# Side-chain swaps in an antibody Fv modelled against an Actinomadura barstar family protein

Target, a barstar family protein from Actinomadura: MTTPPHWLTLTSDPVRAAVDGHACRTRAAFFREAARALAFPDYFGHNWDAFLDCLRDLDRPALTVARADELLADEDPRHLAILLGILAEWEVPTTLAAAPERMPVLRTRLAAALP

Starting Fv: VH: QVQLVQSGAEVKKPGSSVKVSCKASGGSIRVYLIGWVRQAPGQGLEWVGSVYAILGTTNYARKFQGRVTITADKSSNIAYMELTSLRFEDTAVYYCARFEESDDYSSPGDYSFYIDVWGQGTTVTVSS VL: QSALTQPPSASGSPGQSVTISCTGTYNDGSRFVSFSWYQQHAGKVPKLMIFEDSKRPSGVPDRFSGSKSGNTASLTVSGLQAEDEADYYCSSFDSINGVFVFGGGTKLTVL

The site was largely helical. Target W48, L52, A81, I82, G85 and I86 offered a nonpolar surface, accompanied by acidic D49, D76 and E89 and basic R27, R56 and R78. The starting Fv engaged it through all three heavy-chain CDRs. Numbering is sequential along each chain.

All structures and effects on binding were computed predictions, not measurements. Each variant was made from, and compared with, the best design so far, termed the template.

## 1. Heavy-chain Y52F + F113Y

Heavy-chain Y52 (CDR-H2) lay against target R78 and I82, and heavy-chain F113 (CDR-H3) against R78. Modelled in complex with the target, the variant was seemingly a stronger binder and became the template. The new phenylalanine retained only I82, and the new tyrosine grazed R78. Removing a hydroxyl beside nonpolar I82 may have helped, but neither swap was tested alone.

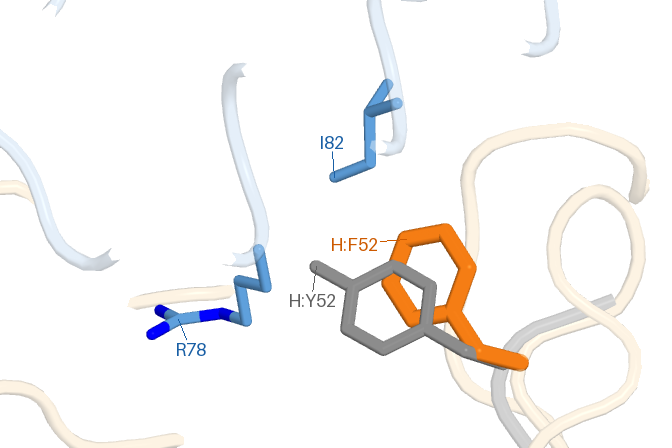
Heavy-chain Y52F, with the old side chain gray, the new one orange, and target R78 and I82 blue. The close-ups each come from a single predicted structure, whose polar contacts are dashed; the discussion ignores those that don't recur across predictions.

## 2. Heavy-chain V31N

Heavy-chain V31 (CDR-H1) nestled among target W48, D49 and I86. With asparagine there, binding was predicted to fall steeply. No reliable complex emerged. A polar amide probably suited this largely hydrophobic spot poorly.

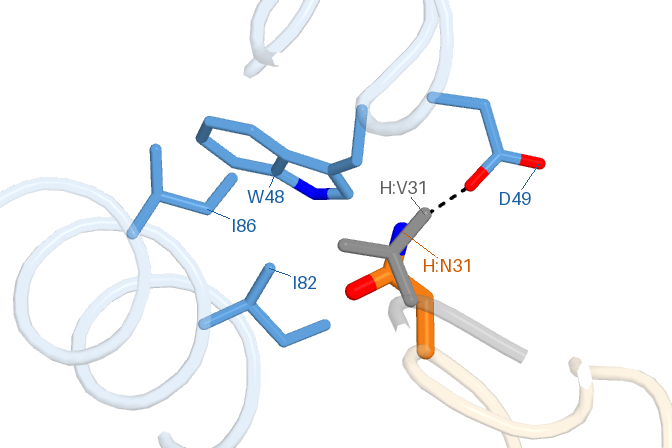
Heavy-chain V31N with target W48, D49, I82 and I86.

## 3. Heavy-chain R30S + light-chain R31E

Heavy-chain R30 (CDR-H1) touched target L52 and formed a salt bridge with E89, close to like-charged R56. Light-chain R31 (CDR-L1) had no persistent target contact. Predicted binding strength seemed lower than for the template. Serine only brushed L52 and E89, and glutamate remained unengaged. The lost salt bridge was a plausible cause, although the swaps were not separated.

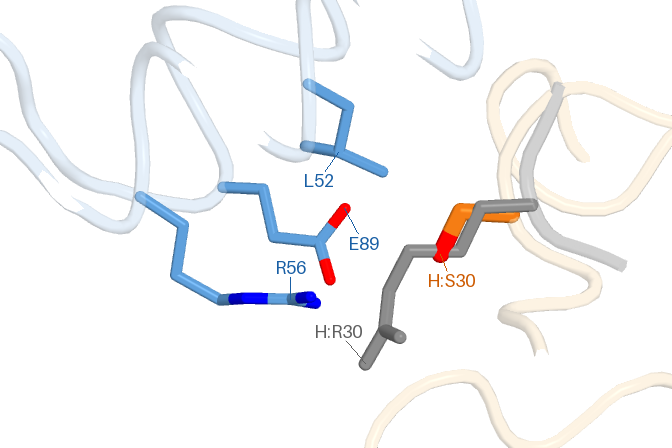
Heavy-chain R30S with target L52, R56 and E89.

## 4. Heavy-chain Y32H + F52L

Heavy-chain Y32 (CDR-H1) leaned on and hydrogen-bonded to target D49, while heavy-chain F52 met target I82. Taken together, the swaps appeared to disfavor modelled binding. Both replacements kept those contacts, but heavy-chain L55 lost target I82. The smaller side chains may have supported the surrounding loops less well.

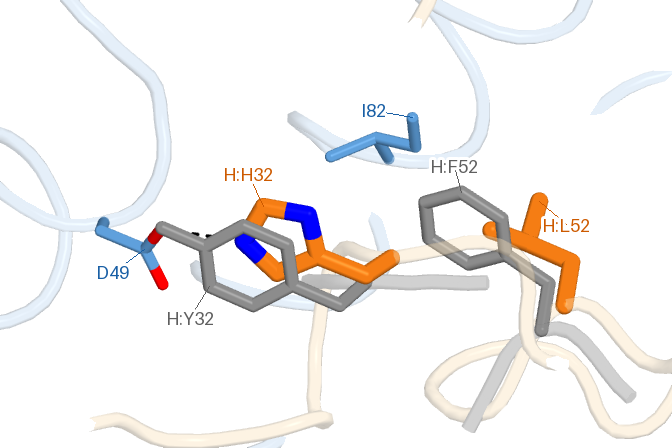
Heavy-chain Y32H + F52L with target D49 and I82.

## 5. Heavy-chain I54T

Heavy-chain I54 (CDR-H2) rested on target G85 and I86. The predicted verdict on threonine was a large loss. The Fv could not be placed with confidence. Glycine leaves a helix surface open to a bulky nonpolar partner, and threonine was probably too small and polar for that role.

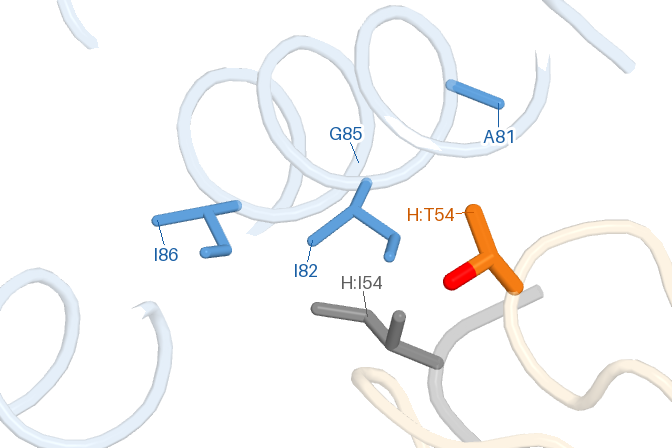
Heavy-chain I54T with target A81, I82, G85 and I86.

## 6. Heavy-chain L55V

Heavy-chain L55 (CDR-H2) spanned target A81 and I82. The modelled valine variant was seemingly a much weaker binder. Valine reached only A81, and heavy-chain Y32 lost its hydrogen bond to target D49, although heavy-chain Y113 gained contact with target R78. Side-chain length apparently mattered even when hydrophobic character was preserved.

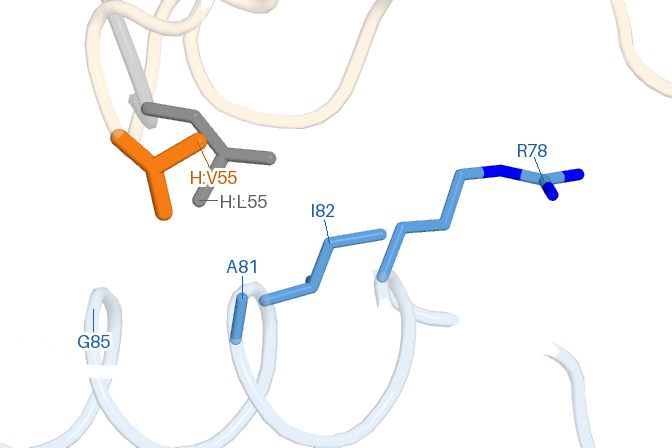
Heavy-chain L55V with target R78, A81, I82 and G85.

## 7. Heavy-chain V31H

Histidine replaced the CDR-H1 valine that contacted target W48, D49 and I86. With this swap applied, binding was expected to drop sharply. No dependable binding geometry was found. Like asparagine, histidine is larger and more polar than valine, suggesting a need for a compact nonpolar residue.

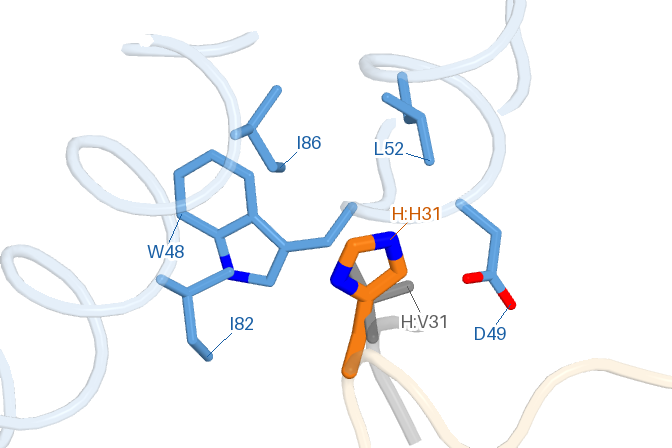
Heavy-chain V31H with target W48, D49, L52, I82 and I86.

## 8. Heavy-chain S28W + R30N

In CDR-H1, heavy-chain S28 skimmed target D49 and L52, while heavy-chain R30 touched L52 and paired with target E89. Computed binding strength seemed below that of the template. Tryptophan covered target L52 and R56, hydrogen-bonded to D53 and made a backbone hydrogen bond with D49. Asparagine hydrogen-bonded to E89. These additions may not have repaid the loss of the salt bridge and of the hydrogen bond from heavy-chain Y32 to target D49.

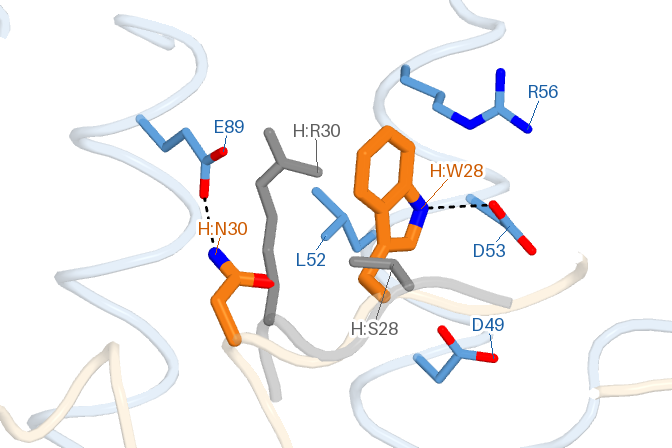
Heavy-chain S28W + R30N with target D49, L52, D53, R56 and E89.

## 9. Heavy-chain Y111K

Heavy-chain Y111 (CDR-H3) lay across target D76 and R78. Taken on its own, the swap appeared to strongly disfavor predicted binding. The resulting complex was too uncertain to assign contacts. Replacing a broad aromatic ring with a positive charge beside R78 was the likely difficulty.

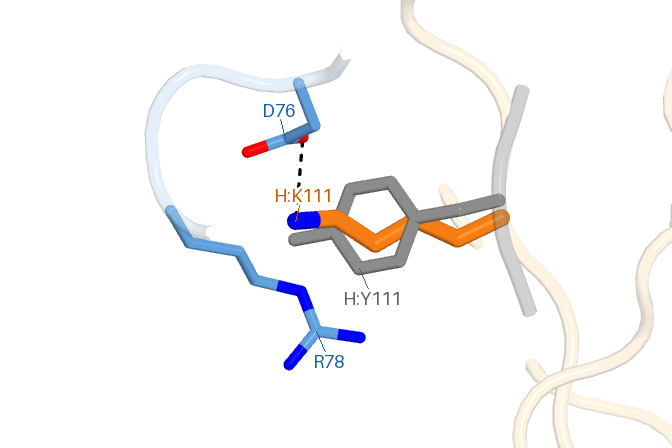
Heavy-chain Y111K with target D76 and R78.

## 10. Heavy-chain T58V

Heavy-chain T58 (CDR-H2) made no lasting contact with the target. The computed verdict was a gain, and the variant became the template. Valine also stayed off the target, but heavy-chain I54 regained a contact with target I82 that had disappeared in variant 1. Exchanging a hydroxyl for a methyl may have adjusted the loop, although the contacts did not establish this.

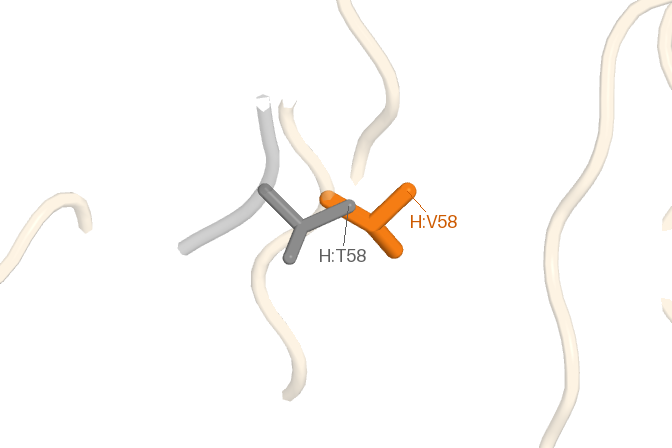
Heavy-chain T58V, with no target residue near enough to draw.

## 11. Heavy-chain Y111K

This swap was repeated on the updated template, where heavy-chain Y111 still contacted target D76 and R78. In the modelled complex, the variant was seemingly a far weaker binder. Its placement was again unreliable, suggesting that the CDR-H2 change had not relieved the dependence on this tyrosine.

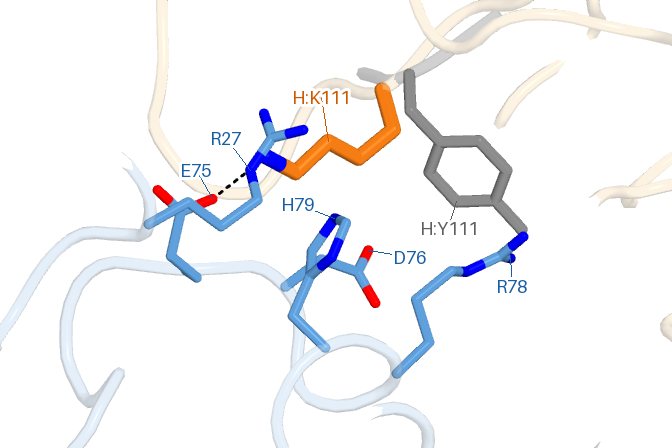
Heavy-chain Y111K with target R27, E75, D76, R78 and H79.

## 12. Light-chain I96T

Light-chain I96 (CDR-L3) had no consistent partner on the target. With threonine substituted, binding was predicted to stay about flat, and the template was kept. Threonine was likewise unengaged, which probably explained the tolerance. Heavy-chain R30 no longer sat close to target R56, without evident benefit.

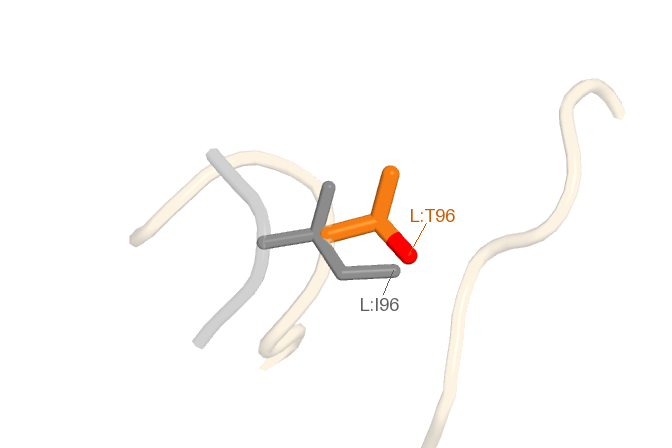
Light-chain I96T, with no target residue within drawing range.

## 13. Heavy-chain D103E

Heavy-chain D103 (CDR-H3) lacked any stable target contact. Predicted binding strength seemed roughly level with the template, which was retained. Glutamate preserved the charge, and its extra length found no partner.

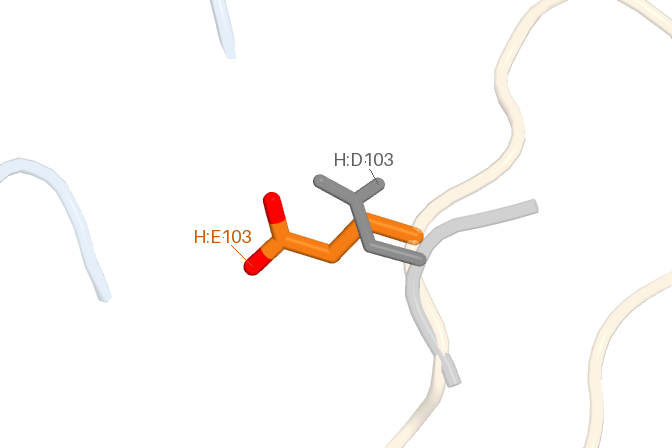
Heavy-chain D103E, with no target residue close enough to show.

## 14. Heavy-chain Y111R

Arginine replaced the CDR-H3 tyrosine lying against target D76 and R78. By itself, the swap appeared to disfavor computed binding markedly. Arginine touched R78 but lost D76, despite their opposite charges. As with lysine, loss of the ring and repulsion from R78 were plausible causes.

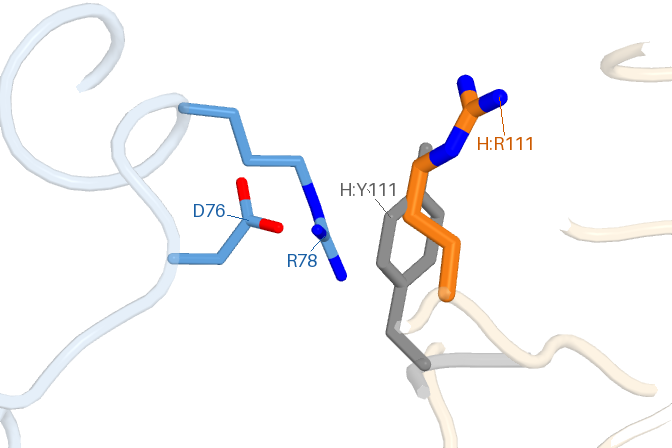
Heavy-chain Y111R with target D76 and R78.

## 15. Heavy-chain R30S + I54L

In this template, heavy-chain R30 contacted target L52 and W90 and formed the E89 salt bridge, while heavy-chain I54 covered target I82 and G85. The predicted verdict was a large loss. Serine merely grazed L52, whereas leucine kept both contacts. Heavy-chain L55 lost target I82, and heavy-chain Y113 lost a hydrogen bond to target R78. The missing salt bridge and altered branching in CDR-H2 could both have contributed.

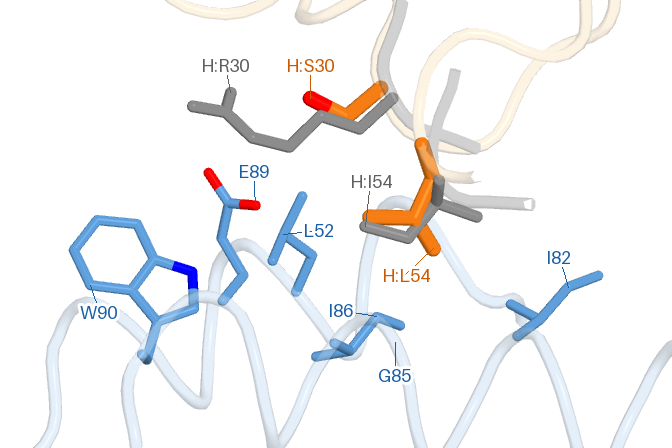
Heavy-chain R30S + I54L with target L52, I82, G85, I86, E89 and W90.

## 16. Heavy-chain S28D

Heavy-chain S28 made a backbone hydrogen bond with target D49. Modelled with the target, the aspartate variant was seemingly a much weaker binder. Aspartate kept that bond, touched target L52 and formed a salt bridge with R56. However, heavy-chain R30 lost target L52, and heavy-chain V31 lost target W48. As perhaps with tryptophan, new contacts here appeared to come at the expense of neighboring CDR-H1 residues.

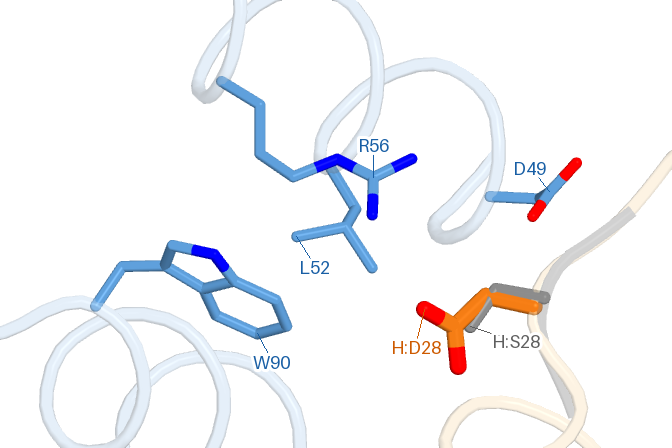
Heavy-chain S28D with target D49, L52, R56 and W90.

## Final design and target preferences

The best design was variant 10, carrying heavy-chain Y52F + T58V + F113Y, and its predicted binding was far better than that of the starting Fv.

Final Fv: VH: QVQLVQSGAEVKKPGSSVKVSCKASGGSIRVYLIGWVRQAPGQGLEWVGSVFAILGTVNYARKFQGRVTITADKSSNIAYMELTSLRFEDTAVYYCARFEESDDYSSPGDYSYYIDVWGQGTTVTVSS VL: QSALTQPPSASGSPGQSVTISCTGTYNDGSRFVSFSWYQQHAGKVPKLMIFEDSKRPSGVPDRFSGSKSGNTASLTVSGLQAEDEADYYCSSFDSINGVFVFGGGTKLTVL

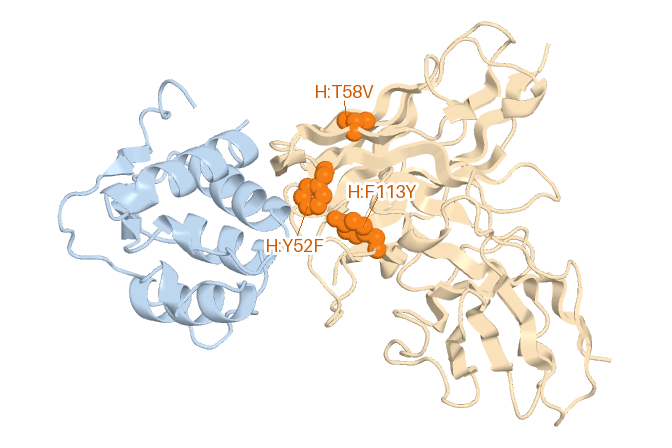
The final complex, with the target pale blue, the binder pale orange, and side chains differing from the start as orange spheres.

The predictions favored a heavy-chain interface built around closely fitted nonpolar residues: compact V31 against target W48 and I86, and F52, I54 and L55 around target I82. Nonpolar heavy-chain V58 appeared to help indirectly.

Charged and aromatic residues completed the interface. Heavy-chain R30 and framework K74 formed salt bridges with target E89, and heavy-chain Y32 met target D49. Target R78 was held by heavy-chain E101 through a salt bridge, Y111 through packing and Y113 through a hydrogen bond. Heavy-chain K74 and E101 were never varied, and positions 30, 32, 52 and 113 were changed only in pairs, so their individual importance was less certain.

On the heavy chain, the predictions argued against polar residues at 31 or 54, a shorter side chain at 55 and a positive charge at 111. They favored keeping arginine at 30 and a small serine at 28, even where a replacement offered additional contacts.